# Side-chain edits in a minibinder against a Streptomyces phosphopantetheine-binding protein

The site on this Streptomyces phosphopantetheine-binding protein mixes nonpolar side chains with serines and charged residues. A binder must therefore cover oily surface without leaving nearby polar groups cut off from both water and hydrogen-bonding partners. The starting design is a 65-residue minibinder that meets the site with two helices. Nothing here is measured; all structures and effects are predicted.

Target sequence: MTHTTDSATQPEPTQEFLGVLREFLPALPAGEEPAPEATLASYGLDSLGSISLMLALEETLDMTFPEERLSAETFRTIGSLWQTVTEIRQAP

Starting binder sequence: MRRRNYRRWLKRNHKKFKRIAKRFQRMLDNGDDDDDEEDREFARAFLQDYEEVFGDLEDEEEEED

This is the structural model for those sequences.
Amino acid sequence: MTHTTDSATQPEPTQEFLGVLREFLPALPAGEEPAPEATLASYGLDSLGSISLMLALEETLDMTFPEERLSAETFRTIGSLWQTVTEIRQAP
Amino acid sequence: MRRRNYRRWLKRNHKKFKRIAKRFQRMLDNGDDDDDEEDREFARAFLQDYEEVFGDLEDEEEEED
């Protein structure tokens, strides 16, 4: 019982997801969990970069973002992006 | 890790970026002012960067779009 993340409201991001994130966000610490409320903009990612990240996620996770998810809300934070990914993968 | 070479990866995915750009442009042109201002700002920022990055590439390849 070392340390338990009691975040029952949202599943933890997978290593596949985090691996893609680190390629686009080099300031993201490799040994730490990202803060879900941290904005992608705070890591220097602009709109073009956010769409690039999405496309890389589609390739790595073998999924497709619906066009209605191409919004500022989806790409605002790491948590928003991960939540969108999990919703797409769970509700085919 | 060739897809981590950002410039080459952008070129490989140019058609996908172009489709997204057309969708954002249609959203801005159809302009319901009751839509989220953040979505409009996101679309404008993307379109500005898209044109700067891909405009010359399309002209050199003579693609009809």

Each design is made from the working design, the best so far, and compared with it. Edits carry forward only where stated. Edited residues always belong to the binder, and the residues they touch belong to the target.

1. Serine stands in place of Trp9, valine in place of Leu10 and histidine in place of Phe46. Trp9 lies against target Ser52, Leu55 and Ala56, Leu10 grazes Ser52, and Phe46 covers Ser47, Leu48 and Ile51. The variant's predicted grip is far looser than before. Val10 reaches Leu48, but Ser9 has no lasting contact and His46 loses Leu48. Reduced nonpolar coverage is the likely cause.

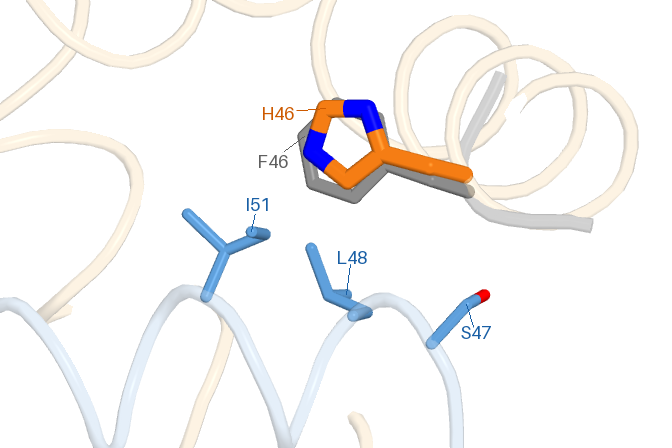
Histidine in place of Phe46 near target Ser47, Leu48 and Ile51, with the old side chain gray, the new one orange and target residues blue. Only one of the repeated predictions is pictured each time, with dashes for its possible hydrogen bonds; some don't hold up in repeat predictions, and the text doesn't count them.

2. This design has serine in place of Asp39 and glutamine in place of Asp49. Asp39 touches target Ser71 and hydrogen-bonds to the Ala72 backbone; Asp49 rests on Leu48 near the like-charged Asp46. In the model, these edits leave the binder about as sticky toward the target. Ser39 keeps only the Ala72 bond, while Gln49 bonds to the Ser47 and Leu48 backbones. Gains and losses may offset each other.

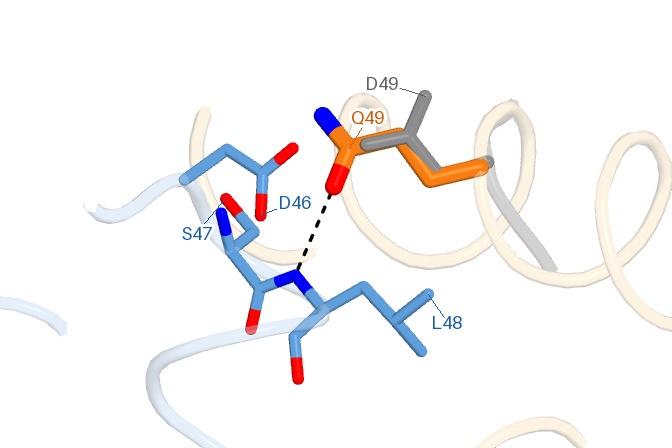
Glutamine in place of Asp49, with target Asp46, Ser47 and Leu48.

3. The edits are asparagine in place of Arg12 and lysine in place of both Arg23 and Asp49. Arg12 brushes target Glu59, Arg23 forms a salt bridge with Glu67, and Asp49 neighbors Asp46. The computed strength of binding persists. Lys49 pairs with Asp46, whereas Lys23 touches Glu67 without pairing, so one salt bridge may compensate for the other.

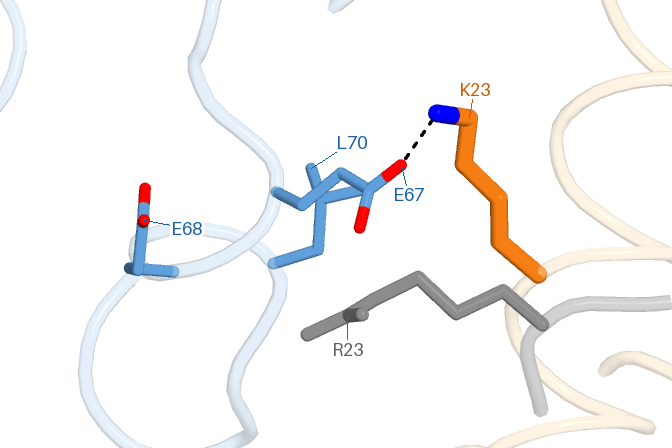
Lysine in place of Arg23, with target Glu67, Glu68 and Leu70.

4. Lysine appears in place of Arg23, leucine in place of Phe42 and glutamine in place of Phe46. Arg23 pairs with target Glu67, Phe42 spans Ser47, Ser50, Ile51, Ala72 and Phe75, and Phe46 covers Leu48 and Ile51. According to the prediction, this variant binds far worse than the working design. Leu42 retains only Ala72, and Gln46 loses Leu48. A new bond from Gln46 to the Ser47 backbone apparently cannot replace the aromatic packing.

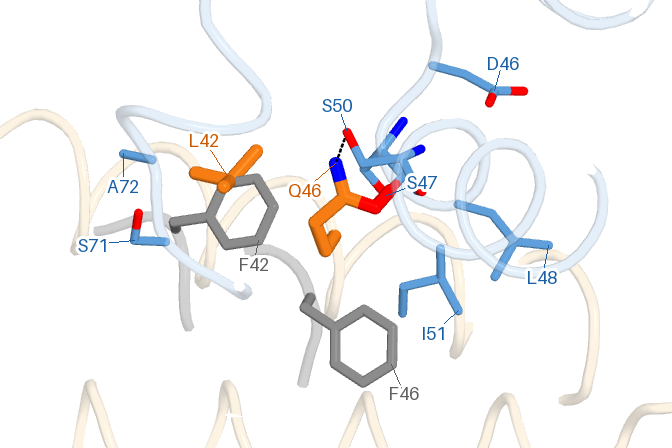
Leucine in place of Phe42 and glutamine in place of Phe46, with target Ser47, Leu48, Ile51 and Ala72.

5. This design carries arginine in place of Tyr6, phenylalanine in place of Arg23 and aspartate in place of Glu38. The old residues make polar contacts with target Ser52, Glu67 and Arg76, respectively. On this prediction, binding would be little different. Arg6 only skims Leu48, Phe23 leans on Glu67 and Leu70, and Asp38 still pairs with Arg76. The lost polar contacts seem dispensable in this combination.

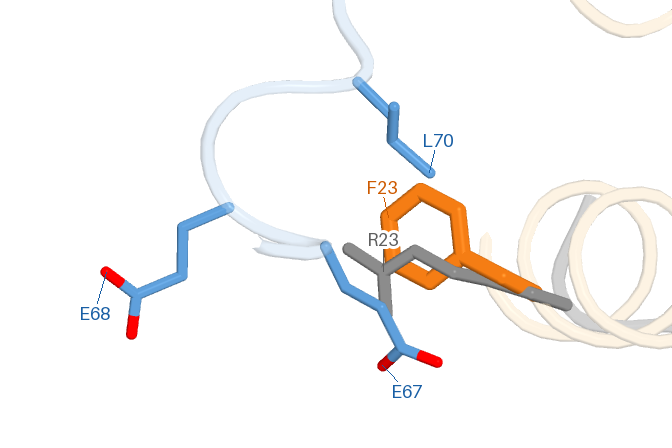
Phenylalanine in place of Arg23, with target Glu67, Glu68 and Leu70.

6. Leucine goes in place of Tyr6, glutamate in place of Trp9 and isoleucine in place of Phe42. Tyr6 and Trp9 meet target Ser52, while Phe42 spans the surface around Ile51 and Phe75. The modelled grip is much looser. The binder cannot be placed reliably, so its new contacts are unknown, though the loss of aromatic surface is a plausible cause.

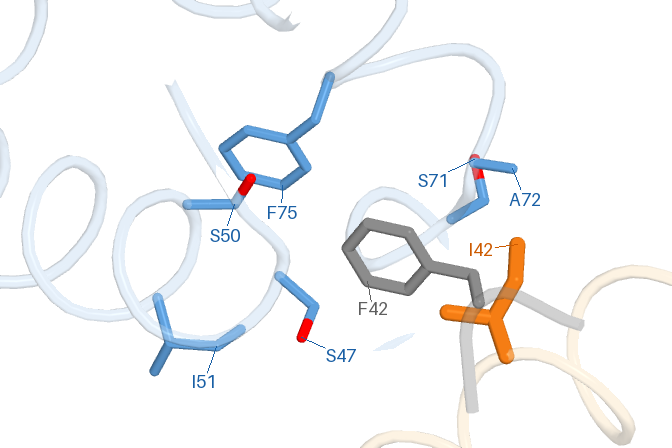
Isoleucine in place of Phe42, with target Ser47, Ile51, Ala72 and Phe75.

7. The edits are serine in place of Arg2, phenylalanine in place of Trp9 and glutamine in place of Asp49. Arg2 has no stable partner, Trp9 covers target Ser52, Leu55 and Ala56, and Asp49 lies near Asp46. These edits render the binder stickier in the prediction, and this becomes the working design. Phe9 keeps the tryptophan's contacts and adds target Phe24; Gln49 removes the like-charge pairing and bonds to the Ser47 and Leu48 backbones. Either may help, although Gln49 brings no net gain in design 2.

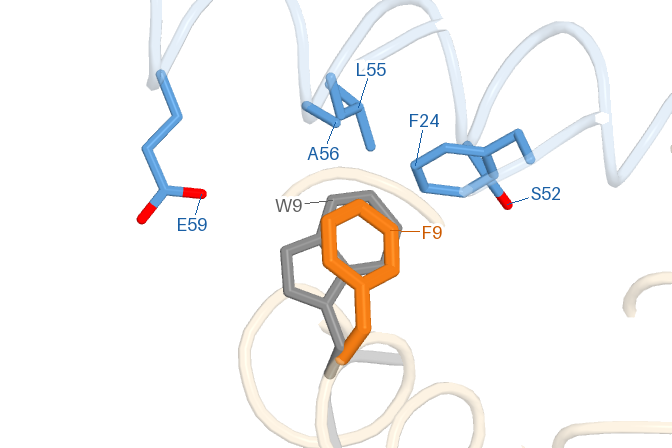
Phenylalanine in place of Trp9, with target Phe24, Ser52, Leu55 and Ala56.

8. Threonine stands in place of both Arg23 and Val53, and serine in place of Ala45. Arg23 pairs with target Glu67, Val53 touches Leu48, and Ala45 grazes Ser47. Predicted binding strength holds steady. The threonines keep their packing, the Glu67 salt bridge disappears, and Ser45 hydrogen-bonds to Ser47. That bridge again appears replaceable.

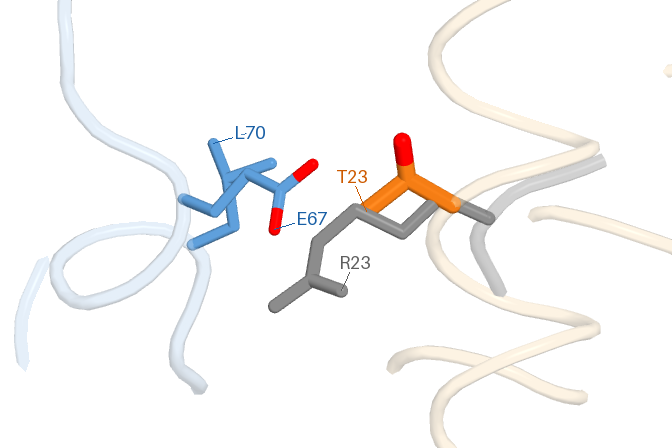
Threonine in place of Arg23, with target Glu67 and Leu70.

9. This design has serine in place of Arg12 and histidine in place of Glu38, which now form salt bridges with target Glu59 and Arg76, respectively. According to the prediction, it binds about as well as the working design. Both bridges are gone, which suggests they contribute little, as is common for charge pairs exposed to water.

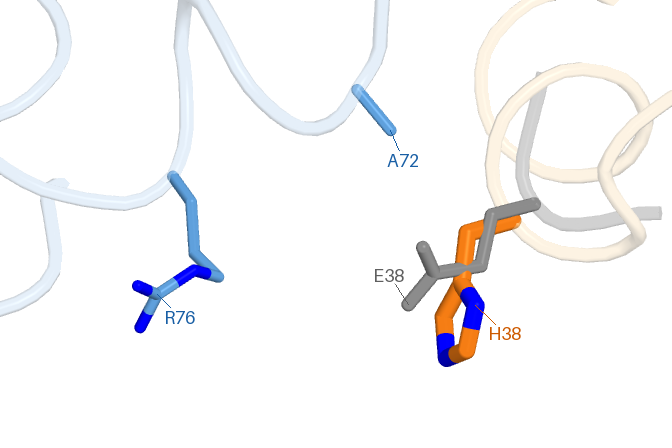
Histidine in place of Glu38, with target Ala72 and Arg76.

10. Methionine appears in place of both Tyr6 and Gln49, and tryptophan in place of Phe46. Tyr6 bonds to target Ser52, Gln49 bonds to the Ser47 and Leu48 backbones, and Phe46 covers Ser47, Leu48 and Ile51. On this prediction, binding would be far weaker. The methionines pack against Leu48 without those hydrogen bonds, and Trp46 touches only Ile51. Lost bonds and a poorly fitting ring may both contribute.

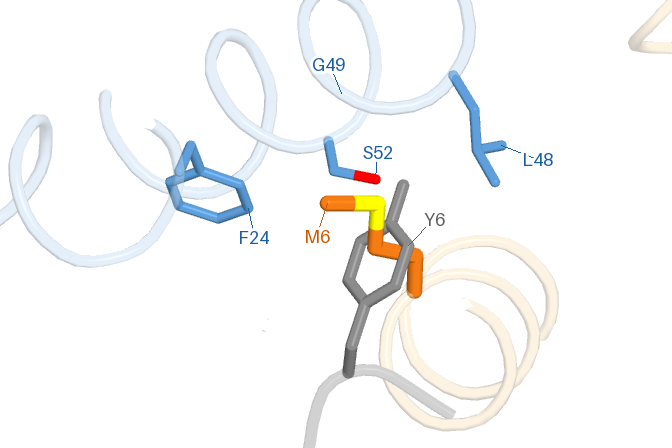
Methionine in place of Tyr6, with target Phe24, Leu48 and Ser52.

11. The edits are isoleucine in place of Met1, tyrosine in place of Phe9 and valine in place of Leu10. Met1 lies on target Glu23 and Phe24, Phe9 covers Phe24, Ser52, Leu55 and Ala56, and Leu10 brushes Ser52. The computed grip is far looser. Tyr9 keeps the ring contacts and bonds to the Ala56 backbone, but Ile1 disengages and binder Tyr6 leaves Ser52. The binder's N-terminal end may be seated less well.

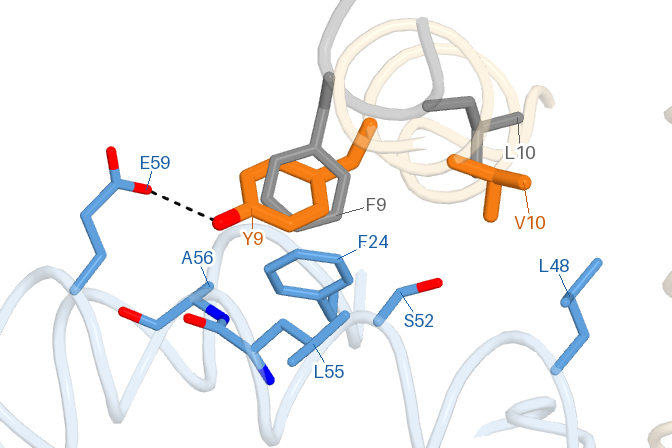
Tyrosine in place of Phe9 and valine in place of Leu10, with target Phe24, Leu48, Ser52 and Ala56.

12. Valine goes in place of Ile20, arginine in place of Gly31 and methionine in place of Asp35. Ile20 skims target Ile51, Met54 and Leu55; the others are loop residues without steady partners. The modelled binder is neither appreciably more nor less sticky. Val20 settles against Ile51 and Leu70, apparently to little effect, and the loop residues remain unengaged.

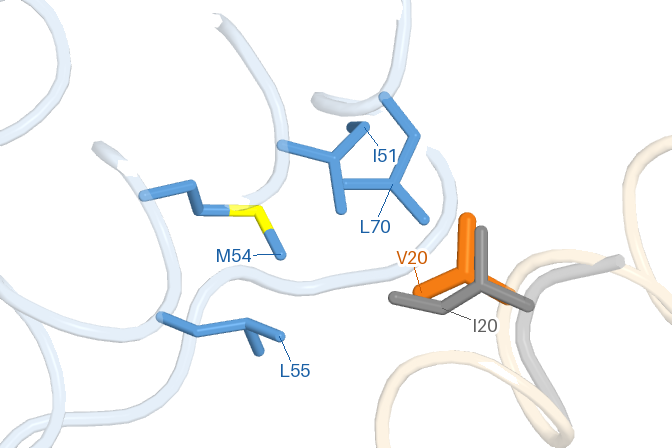
Valine in place of Ile20, with target Ile51, Met54, Leu55 and Leu70.

13. This design carries valine in place of Ile20 and serine in place of both Asp39 and Ala45. Ile20 grazes target Ile51, Asp39 bonds to the Ala72 backbone, and Ala45 brushes Ser47. The expected strength of binding persists. Val20 meets Ile51, Ser39 preserves the Ala72 bond, and Ser45 bonds to Ser47 as binder Gln49 loses its bond there, perhaps an even exchange.

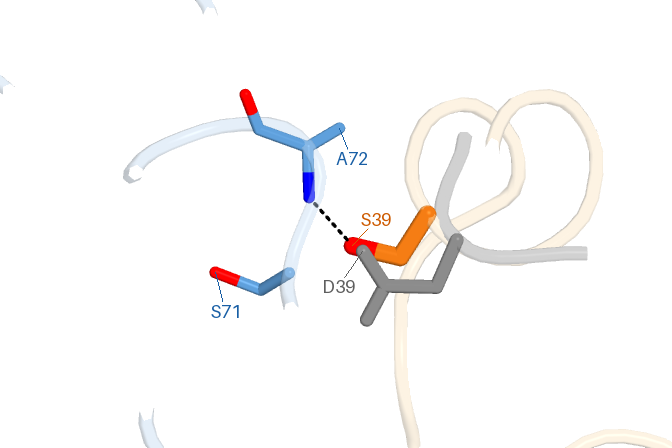
Serine in place of Asp39, with target Ser71 and Ala72.

14. Arginine stands in place of Gly31 in the loop, and aspartate in place of Glu58 in the second helix. Neither old residue has a lasting target contact. According to the prediction, this variant binds better than the working design, which it replaces. The new residues also stay clear of the target, and binder Phe9 loses Leu55, so the contacts do not explain the gain.

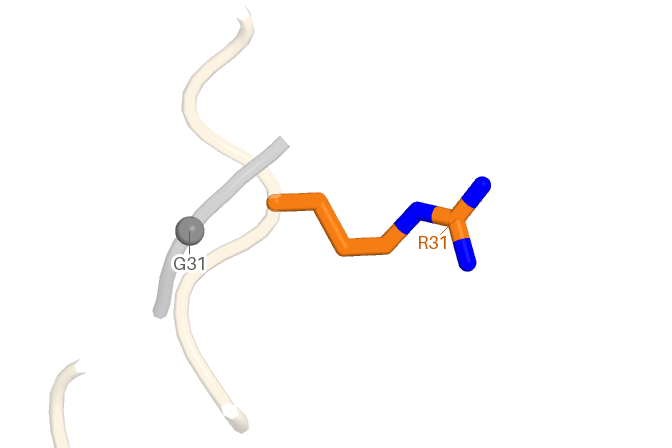
Arginine in place of Gly31, with no target residue near enough to draw.

15. The edits are leucine in place of Phe9, valine in place of Ile20 and methionine in place of Glu38. Phe9 covers target Phe24, Ser52 and Ala56, Ile20 skims Ile51, and Glu38 pairs with Arg76. On this prediction, binding would be much weaker. Leu9 misses Ala56, the Arg76 bridge is lost, and binder Tyr6 no longer bonds to Ser52. Earlier designs tolerate Val20 and loss of that bridge, making Leu9 the likeliest cause.

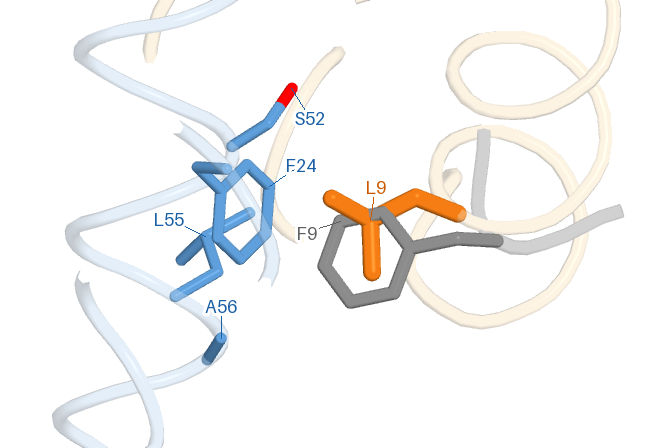
Leucine in place of Phe9, with target Phe24, Ser52, Leu55 and Ala56.

16. Glutamine appears in place of Phe9 and tryptophan in place of Arg23. Phe9 rests on target Phe24, Ser52 and Ala56, and Arg23 pairs with Glu67. The predicted grip is far looser. Trp23 engages Glu67 and Leu70, but Gln9 hardly reaches the ring's former partners. Given the earlier tolerance at position 23, the missing ring probably matters more.

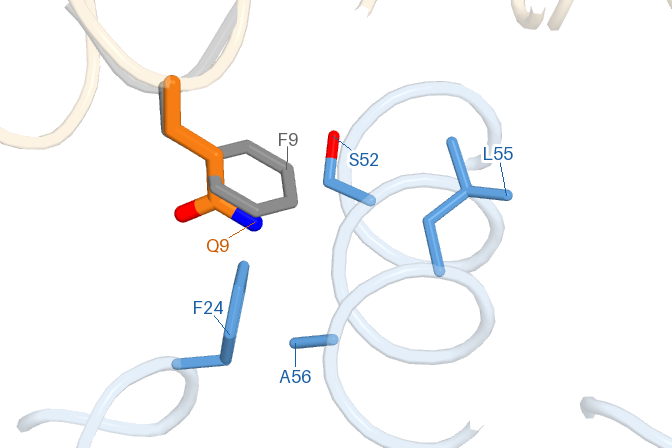
Glutamine in place of Phe9, with target Phe24, Ser52, Leu55 and Ala56.

17. This design has tyrosine in place of Met1 and alanine in place of Asp39. Met1 touches target Glu23 and Phe24; Asp39 touches Ser71 and bonds to the Ala72 backbone. In the model, these edits render the binder far less sticky. Tyr1 keeps a backbone bond to Glu23 but shifts from target Phe24 to Pro26, and Ala39 loses the Ala72 bond. Either change could be responsible.

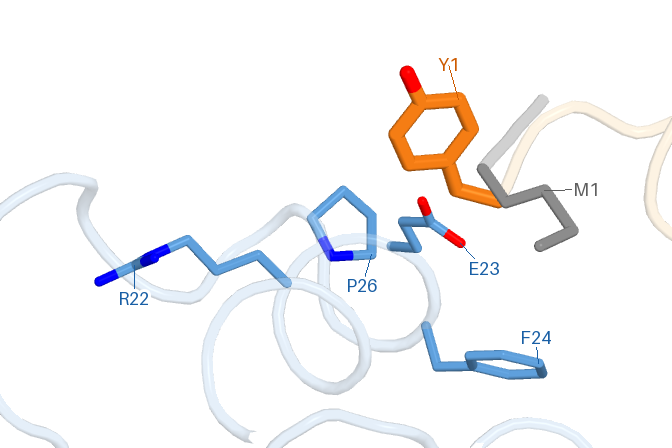
Tyrosine in place of Met1, with target Glu23, Phe24 and Pro26.

18. Tyrosine goes in place of Leu10, which touches target Leu48, and serine in place of Arg23, which pairs with Glu67. The computed strength of binding shrinks. Ser23 hydrogen-bonds to Glu67, Tyr10 only grazes Leu48 and Ser52, and binder Tyr6 loses its Ser52 bond. The bulkier residue at position 10 may disturb its neighbors.

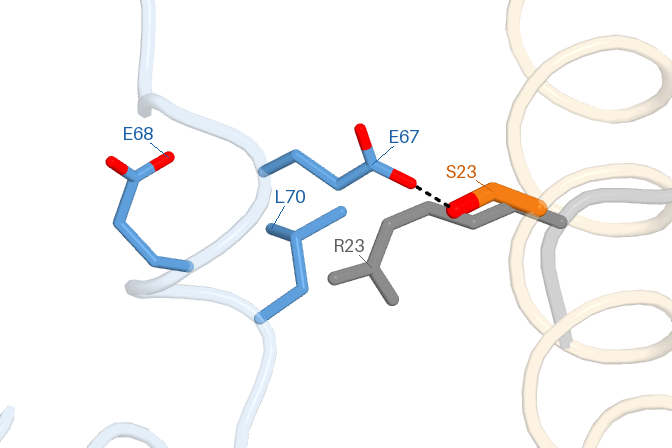
Serine in place of Arg23, with target Glu67, Glu68 and Leu70.

Design 14 is the best overall and is predicted to bind far better than the start. It carries Ser2, Phe9 and Gln49 from design 7, together with Arg31 and Asp58.

Final binder sequence: MSRRNYRRFLKRNHKKFKRIAKRFQRMLDNRDDDDDEEDREFARAFLQQYEEVFGDLDDEEEEED

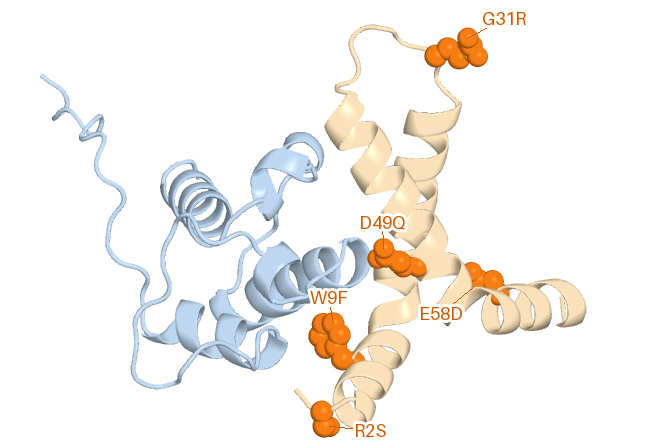
The final complex, with the target pale blue, the binder pale orange and side chains that differ from the start as orange spheres.

The predictions favor an aromatic binder face over the target's nonpolar surface. Binder Phe42 and Phe46 cover the region around target Ile51, as does the unedited Phe17, and binder Phe9 lies on target Phe24, Ser52 and Ala56. Designs that replace Phe42 or Phe46, or put serine, glutamate, glutamine, leucine or tyrosine at position 9, all fare far worse, although no edit is tested alone.

Around this core, the predictions favor keeping binder Met1 against target Phe24 and Leu10 beside target Leu48. They also favor side chains that hydrogen-bond to the target backbone: aspartate or serine at binder position 39, and glutamine at 49, next to the acidic target Asp46. Binder positions 12, 23 and 38 can give up their salt bridges at little predicted cost. The main thing to avoid is trading a well-seated ring for a smaller or more polar side chain, even one that adds a hydrogen bond.